A phenylalanine sits on a helix of the target, a response regulator from Chloroflexota, with acidic side chains around it and a patch of leucine and isoleucine alongside. The binder directed at this site is a nanobody, whose loops CDR1, CDR2 and CDR3 all reach the surface. All structures and outcomes described here are computed predictions, and none comes from an experiment.

Target: MPNILIAEDEPDLRDFLREELVEAGFTVTAVNNGADAVVAATENQIDLFLLDMLMPGLDGIQTIKVLRKIMPQTPIIGLTGYVGRGYMAEAANYNVTCLSKPIKIDDLVAEIKREL

Starting nanobody: DVQLVESGGGLVQPGGSLRLSCAASGFRSRVRMEGWFRQAPGKEREFIGAISLLGGNTYYADSEQGRFTISRDNSKNTLYLQMNSLRPEDTAVYYCAKGSSIGPRFGELSLYAYWGQGTLVTVSS

The predicted pose of the binder on its target:
Amino acid sequence: MPNILIAEDEPDLRDFLREELVEAGFTVTAVNNGADAVVAATENQIDLFLLDMLMPGLDGIQTIKVLRKIMPQTPIIGLTGYVGRGYMAEAANYNVTCLSKPIKIDDLVAEIKREL
Amino acid sequence: DVQLVESGGGLVQPGGSLRLSCAASGFRSRVRMEGWFRQAPGKEREFIGAISLLGGNTYYADSEQGRFTISRDNSKNTLYLQMNSLRPEDTAVYYCAKGSSIGPRFGELSLYAYWGQGTLVTVSS
């Protein structure tokens, strides 16, 4: 089963996402910040990163930069609650597609499967 | 066809209690979140709280914690709102809603694709 890392600082949203992705047939590693996403990437087999682009500390773009250096072939999907050209355009420089919240859970799962 | 029907509304004295029900039928879609909203005359629709179907976790608006409790009976596919210590400012039409989207907050109206017609709750001395 593919192992998806989710990085989301809102605990209720993080727990909701975990439950839905497990139901969809994935295993999930859940962290609440970008630094822990990087640490988990060195300690676990991660098949895809699902990152909230707005996180305290190491934000989504900073996290992408680090992950692209240490895991250049692993897919990354960004989630943003604010539709801003800056986040989408900057992530695109690292070949990362950002999706806007709100998003239907089935559409998120389909995008994850497409990237794997 | 999906149908949501609220029931249990009516006239109640201040300090009283009321339990609303939301019966669902015709669902073949993937509903993941169920919520309660209310709308007082001349005001915007206000989030009360929601429950996730997979985990059964409840999420309440900050203003409603402590007096209202959301629950559901999975065997009857029925959502409940228990309202205690009712006040005149709780007078509103109460709506149940169901959805399958994830967003920044559980109270976002756009997360919910299906809505009932509402049930009127009047709290009057």
């Amino acid at each position: 089963m593919p192992n998806i890392l989710i990085a989301e600082d809102e605990p209720d949203l993080r727990d909701f996402l975990r439950e839905e992705l497990v139901e969809a047939g994935f295993t999930v590693t859940a962290v609440n910040n970008g630094a822990d996403a990087v640490v988990a990437a060195t300690e676990n087999q991660i098949d895809l990163f699902l990152l909230d682009m707005l996180m305290p500390g190491l934000d989504g773009i900073q996290t992408i930069k680090v992950l692209r250096k240490i895991m250049p072939q692993t897919p990354i999907i960004g989630l943003t609650g604010y539709v801003g050209r800056g986040y989408m355009a900057e992530a695109a420089n690292y070949n990362v597609t950002c999706l806007s919240k709100p998003i239907k859970i089935d559409d998120l799962v389909a995008e994850i499967k497409r990237e794997l | 066809d999906v149908q949501l029907v609220e029931s249990g509304g009516g006239l109640v004295q201040p300090g009283g209690s009321l339990r609303l029900s939301c019966a669902a039928s015709g669902f073949r879609s993937r509903v993941r979140m169920e919520g309660w909203f209310r709308q007082a005359p001349g005001k915007e629709r206000e989030f009360i709280g929601a429950i996730s179907l997979l985990g059964g976790n409840t999420y309440y608006a900050d203003s409603e914690q402590g007096r209202f409790t959301i629950s559901r009976d999975n065997s009857k596919n029925t959502l409940y709102l228990q309202m205690n210590s009712l006040r005149p400012e709780d007078t509103a039409v109460y709506y149940c809603a169901k959805g399958s989207s994830i967003g920044p907050r559980f109270g976002e109206l756009s997360l919910y694709a299906y809505w009932g017609q509402g049930t009127l709750v009047t709290v009057s001395s």

Residues are numbered sequentially along each chain, without an antibody numbering scheme. Each trial alters the template, meaning the best design so far, and is compared with it.

Trial 1 makes I102V+G103T in CDR3, and computed binding goes down sharply. In the template, binder I102 lies against target L13, F16, L17, I103 and I105, while binder G103 just brushes target L13, K101 and P102. The variant cannot be placed reliably, so the cause is uncertain. Threonine may need more room than glycine, or resist the backbone shape that glycine allows.

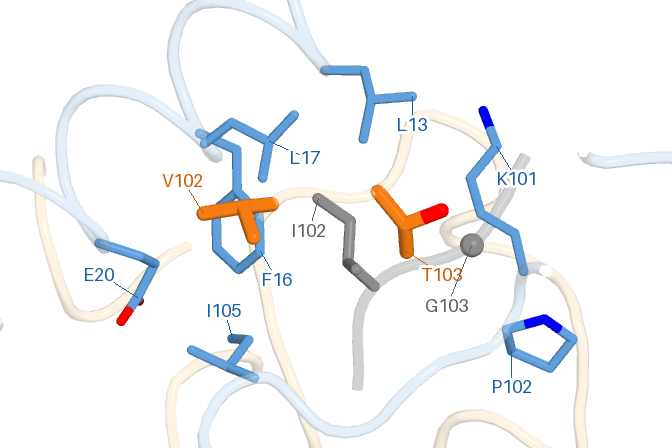
I102V+G103T is overlaid on the template's pose near target L13, F16 and P102, with old side chains gray, new ones orange and target residues blue. Here and below, any dashes link polar atoms that lie close in one sampled model; the text counts only contacts that most of the models share.

Trial 2, N57R+I102V, is predicted to strengthen binding and becomes the template. In CDR2, asparagine's hydrogen bond to target E19 gives way to arginine salt bridges with D15 and E19, a plausible match for this acidic helix. The smaller valine stops packing against target I103 but keeps its backbone hydrogen bond there and its other hydrophobic contacts. Its acceptance here casts suspicion on G103T in trial 1.

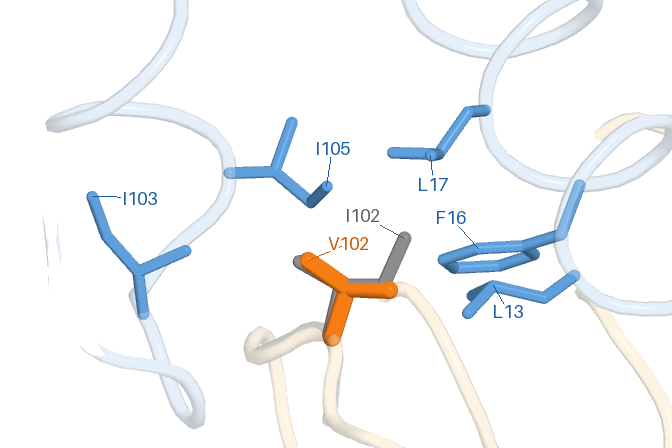
I102V is shown among target L13, F16, L17, I103 and I105.

With S101L+G103T+F106Y in trial 3, the modelled interface deteriorates severely. Binder S101 and G103 previously made only glancing contacts, whereas F106 rested on target D12, L13 and F16. No dependable pose emerges, and although G103T is again a suspect, the three CDR3 changes cannot be separated.

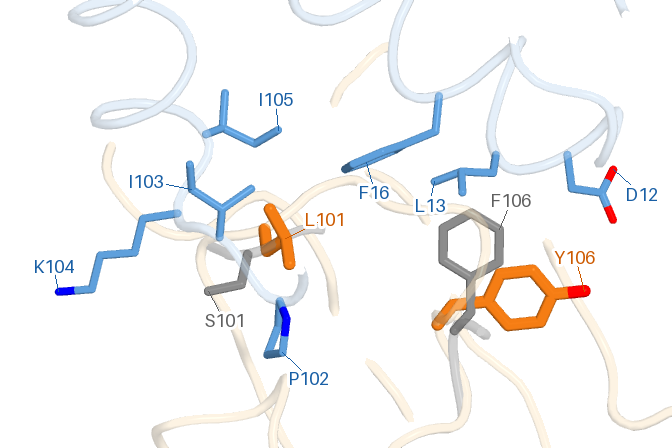
S101L+F106Y is overlaid on the template's pose beside target D12, L13, F16 and P102 to I105.

Trial 4 introduces V31I+M33Y+G55N, and the predicted effect is strongly negative. In the template's CDR1, V31 has no consistent target contact and M33 leans on target F16. In CDR2, G55 grazes target E19. The variant's placement is unresolved, and these contacts do not explain the loss.

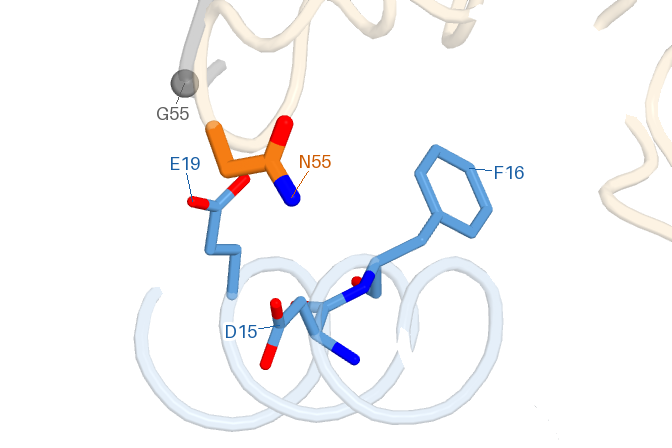
G55N is overlaid on the template's pose near target D15, F16 and E19.

In trial 5, G55R+S100D+P104K, computed binding goes up, and all three changes carry forward. Binder R55 now lies along target E19. Binder D100 keeps the backbone hydrogen bond to target I105 and adds packing against target K104. At binder position 104, proline's packing on target K101 is replaced by a lysine salt bridge to target D52, despite the like charge of K101 nearby. Binder R32 loses its packing on target E20. Each new side chain meets an opposite charge, which may explain the joint gain.

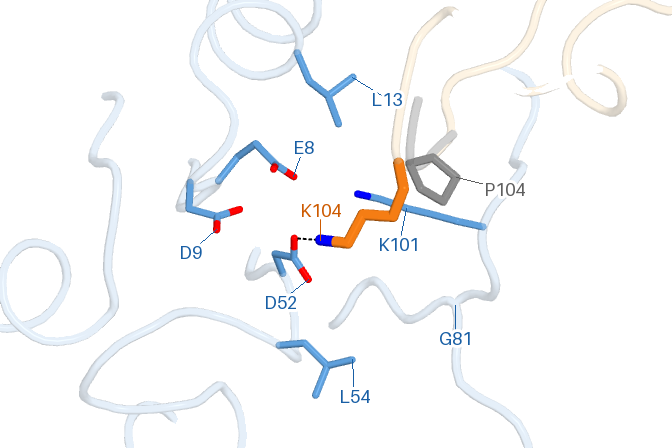
P104K is shown with target residues including E8, D9, D52 and K101.

Trial 6, F106P+S110D in CDR3, is predicted to weaken binding. Proline gives up the phenylalanine's contacts with target D12, L13 and F16. Binder D110 settles against target P102 as binder L111 leaves it. Among other shifts, binder R32 gains packing on target F16 and E20 but loses a salt bridge to target D106. Removing the aromatic cover from the hydrophobic patch is a likely cost, though it is not tested alone.

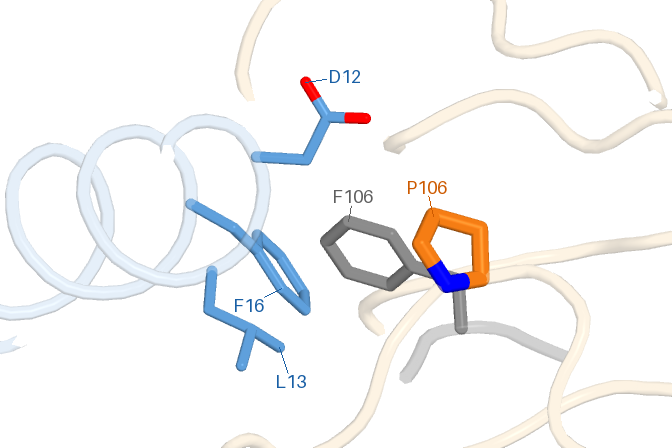
F106P is shown beside target D12, L13 and F16.

Trial 7 combines L54R+S101L+F106Y, giving a design far less likely to bind, by the model. Binder L54 in CDR2 had spanned target E19, E20 and E23. Arginine might seem suited to those glutamates, but there is no trustworthy pose in which to check. S101L+F106Y also appears in trial 3, so that pair may be harmful even without G103T.

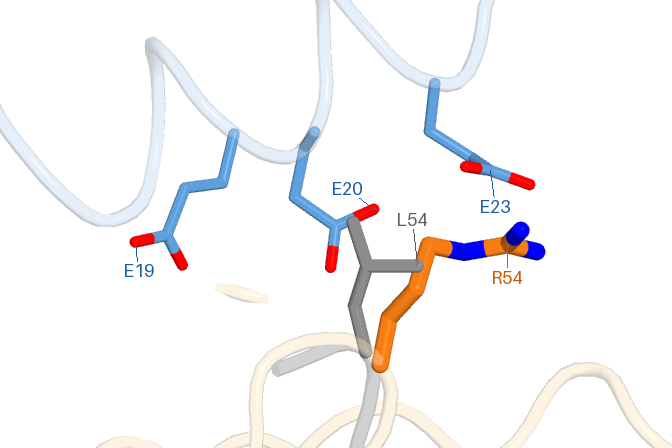
L54R is overlaid on the template's pose beside target E19, E20 and E23.

For R32L+R57N+G103T, trial 8, computed binding goes down steeply. In the template, binder R32 forms salt bridges with target E20 and D106, binder R57 does so with target D15 and E19, and the backbone of binder G103 hydrogen bonds to target K101. The variant finds no clear placement. Either the loss of both positive charges or the recurring threonine could be responsible.

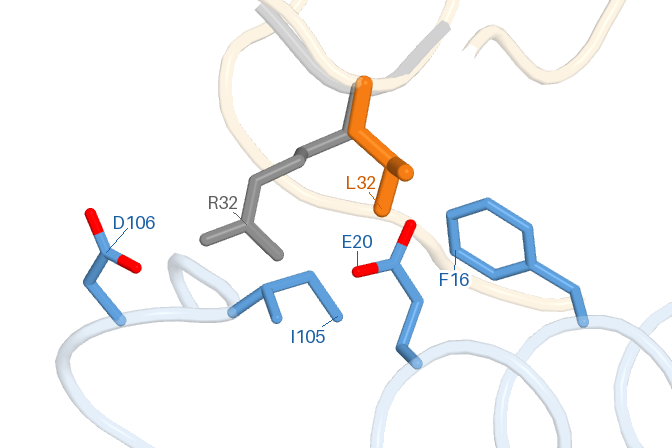
R32L is overlaid on the template's pose among target F16, E20, I105 and D106.

Trial 9, R32D+S101F, has a large negative predicted effect. Aspartate puts a negative charge where arginine had paired with target E20 and D106, so repulsion is plausible. Phenylalanine adds bulk where serine only skimmed target P102 to I105. With no reliable pose, both explanations remain inferences.

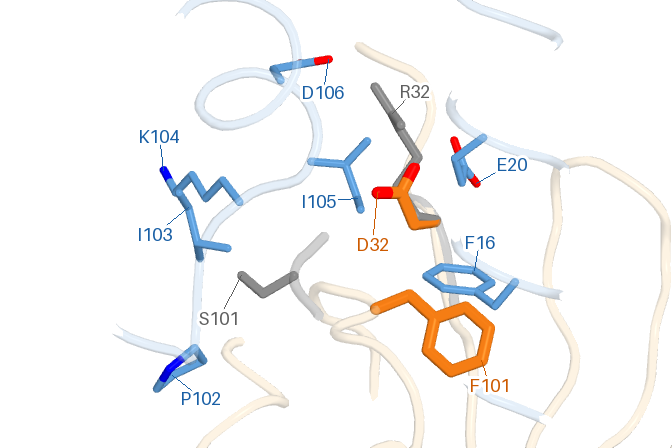
R32D+S101F is overlaid on the template's pose near target F16, E20 and P102 to D106.

Trial 10 brings R30S+M33Y+R57N, and the modelled interface improves, making this the template. Binder position 30 remains at the fringe of target D106, and Y33 meets target F16 as methionine did. Binder N57 exchanges arginine's salt bridges for a hydrogen bond to target D15. Elsewhere, binder R32 gains packing on target F16 and E20, and binder S52 hydrogen bonds to target E19, while binder L54 and V102 stop packing on target E20 and F16, respectively. A better overall fit around the helix may offset the lost bridges, but no single change can take the credit. M33Y and R57N both appeared in rejected combinations, which shows why a group's result cannot be assigned to each member.

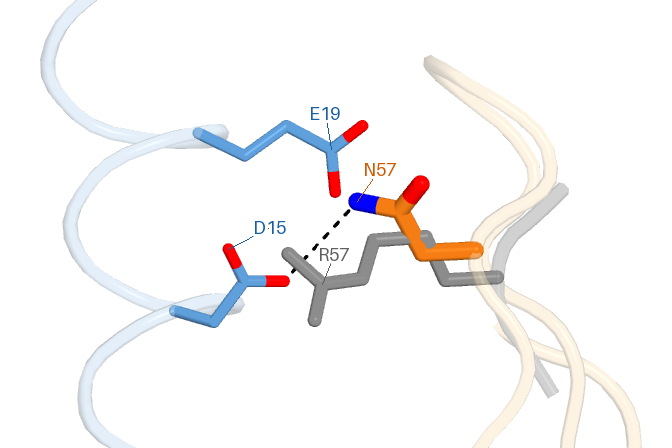
R57N is shown with target D15 and E19.

Trial 11, N57I+Y59T+F106N, is predicted to weaken binding greatly. Binder N57 and Y59 in CDR2 had both hydrogen bonded to target D15, and the rings of Y59 and F106 had covered target D12 and F16. The variant has no settled pose, perhaps because it removes both rings and the polar contacts at once.

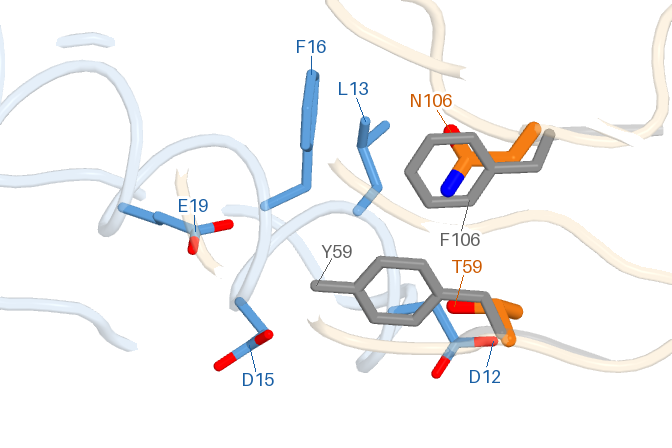
Y59T+F106N is overlaid on the template's pose near target D12, L13, D15 and F16.

With Y59N+D100V+G103L in trial 12, the design is much less likely to bind, by the model. The changes remove the ring lying on target D12, D15 and F16, the acid beside target K104, and the glycine whose backbone bonds to target K101. New contacts cannot be assigned with confidence, though the result again fits a need for glycine at binder position 103.

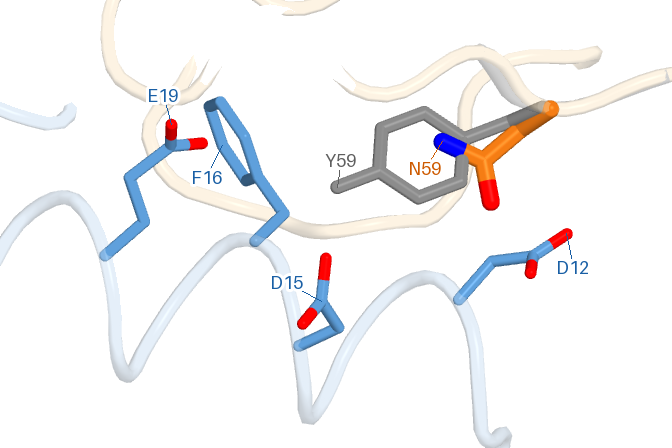
Y59N is overlaid on the template's pose beside target D12, D15, F16 and E19.

Trial 13 makes R32L+L54R, and the modelled interface deteriorates sharply. Binder L32 retains packing on target F16 and I105 but loses the salt bridges to E20 and D106. Binder R54 forms its own bridge to target E20 and stays against E23, but leaves E19. The hydrogen bond from binder S52 to target E19 and the packing of binder Y59 on target D15 also disappear. An arginine at 54 apparently cannot stand in for one at 32, which reaches two separate parts of the target.

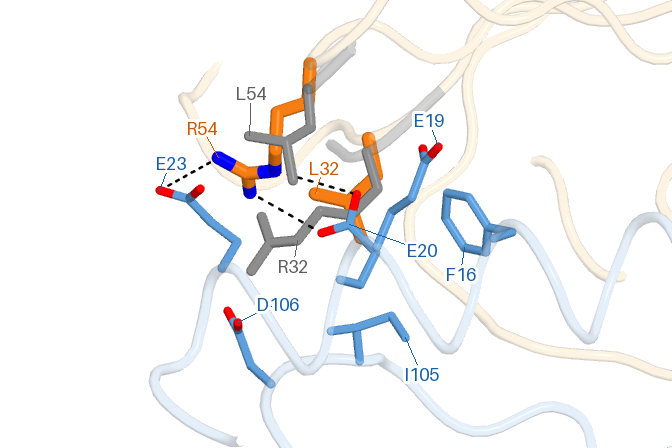
R32L+L54R is shown with target F16, E19, E20, E23, I105 and D106.

Trial 14, Y33F+Y59F+K104Y, leaves computed binding about level, and the template is retained. Binder F33 still meets target F16. Binder F59 keeps only target D12, and the hydrogen bonds from binder positions 52, 57 and 59 vanish. Binder K104, by now only lightly touching the target, becomes a tyrosine that packs against target G81 and K101 and hydrogen bonds to the G81 backbone. Gains in CDR3 may balance losses in CDR2.

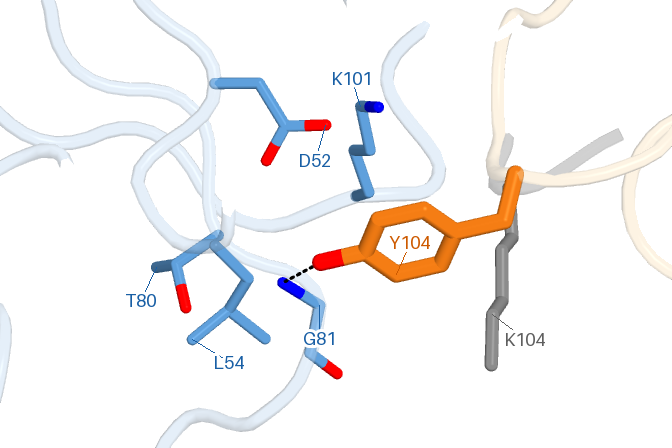
K104Y is shown near target D52, T80, G81 and K101.

In trial 15, S30M+L54F+S101N, computed binding goes down heavily. The two binder serines had only slight contacts, with target D106 and P102 to I105, while binder L54 lay against target E19 and E23. All three replacements are larger, so crowding is possible, but no credible pose is available to show it.

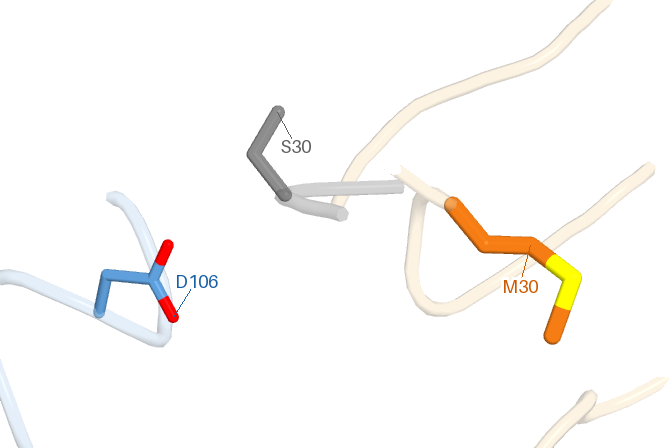
S30M is overlaid on the template's pose beside target D106.

The best design overall is the template from trial 10, carrying R30S+M33Y+G55R+S100D+I102V+P104K, with position 57 back at its original asparagine. Its interface is predicted with confidence, and by the model it is far more likely to bind than the starting nanobody.

Final nanobody: DVQLVESGGGLVQPGGSLRLSCAASGFRSSVRYEGWFRQAPGKEREFIGAISLLRGNTYYADSEQGRFTISRDNSKNTLYLQMNSLRPEDTAVYYCAKGDSVGKRFGELSLYAYWGQGTLVTVSS

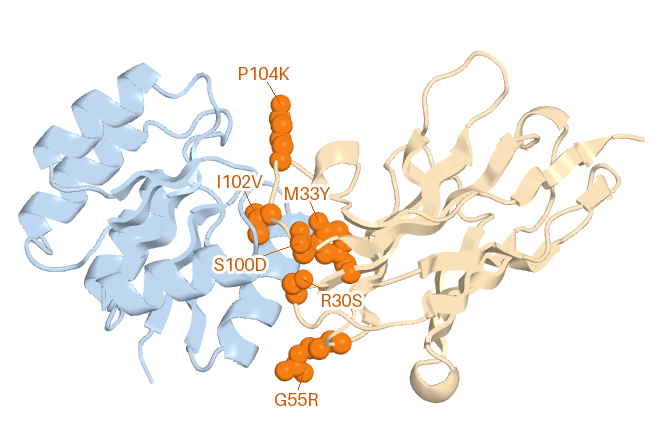
The final complex is shown with the target pale blue, the binder pale orange and the side chains that differ from the start as orange spheres.

For this target, the predictions favor a binder that surrounds target F16 with aromatic rings, here at binder positions 33, 59 and 106, and places an aliphatic residue such as V102 against target L13, L17 and I105. Backbone hydrogen bonds from binder positions 100 and 102 hold CDR3 along target I105 and I103, with binder D100 beside target K104. On the acidic rim, they favor binder R32 bridging target E20 and D106, binder L54 and R55 against target E19, and hydrogen bonding side chains at 52, 57 and 59 facing target E19 and D15.

The changes to avoid are replacing binder R32, G103 or F106, and enlarging S101 or L54. Every variant containing one of these is predicted to bind more weakly, although each carries other changes too. Positive charge appears useful where it fits the local geometry, and a nearby acid alone does not make arginine the preferred residue.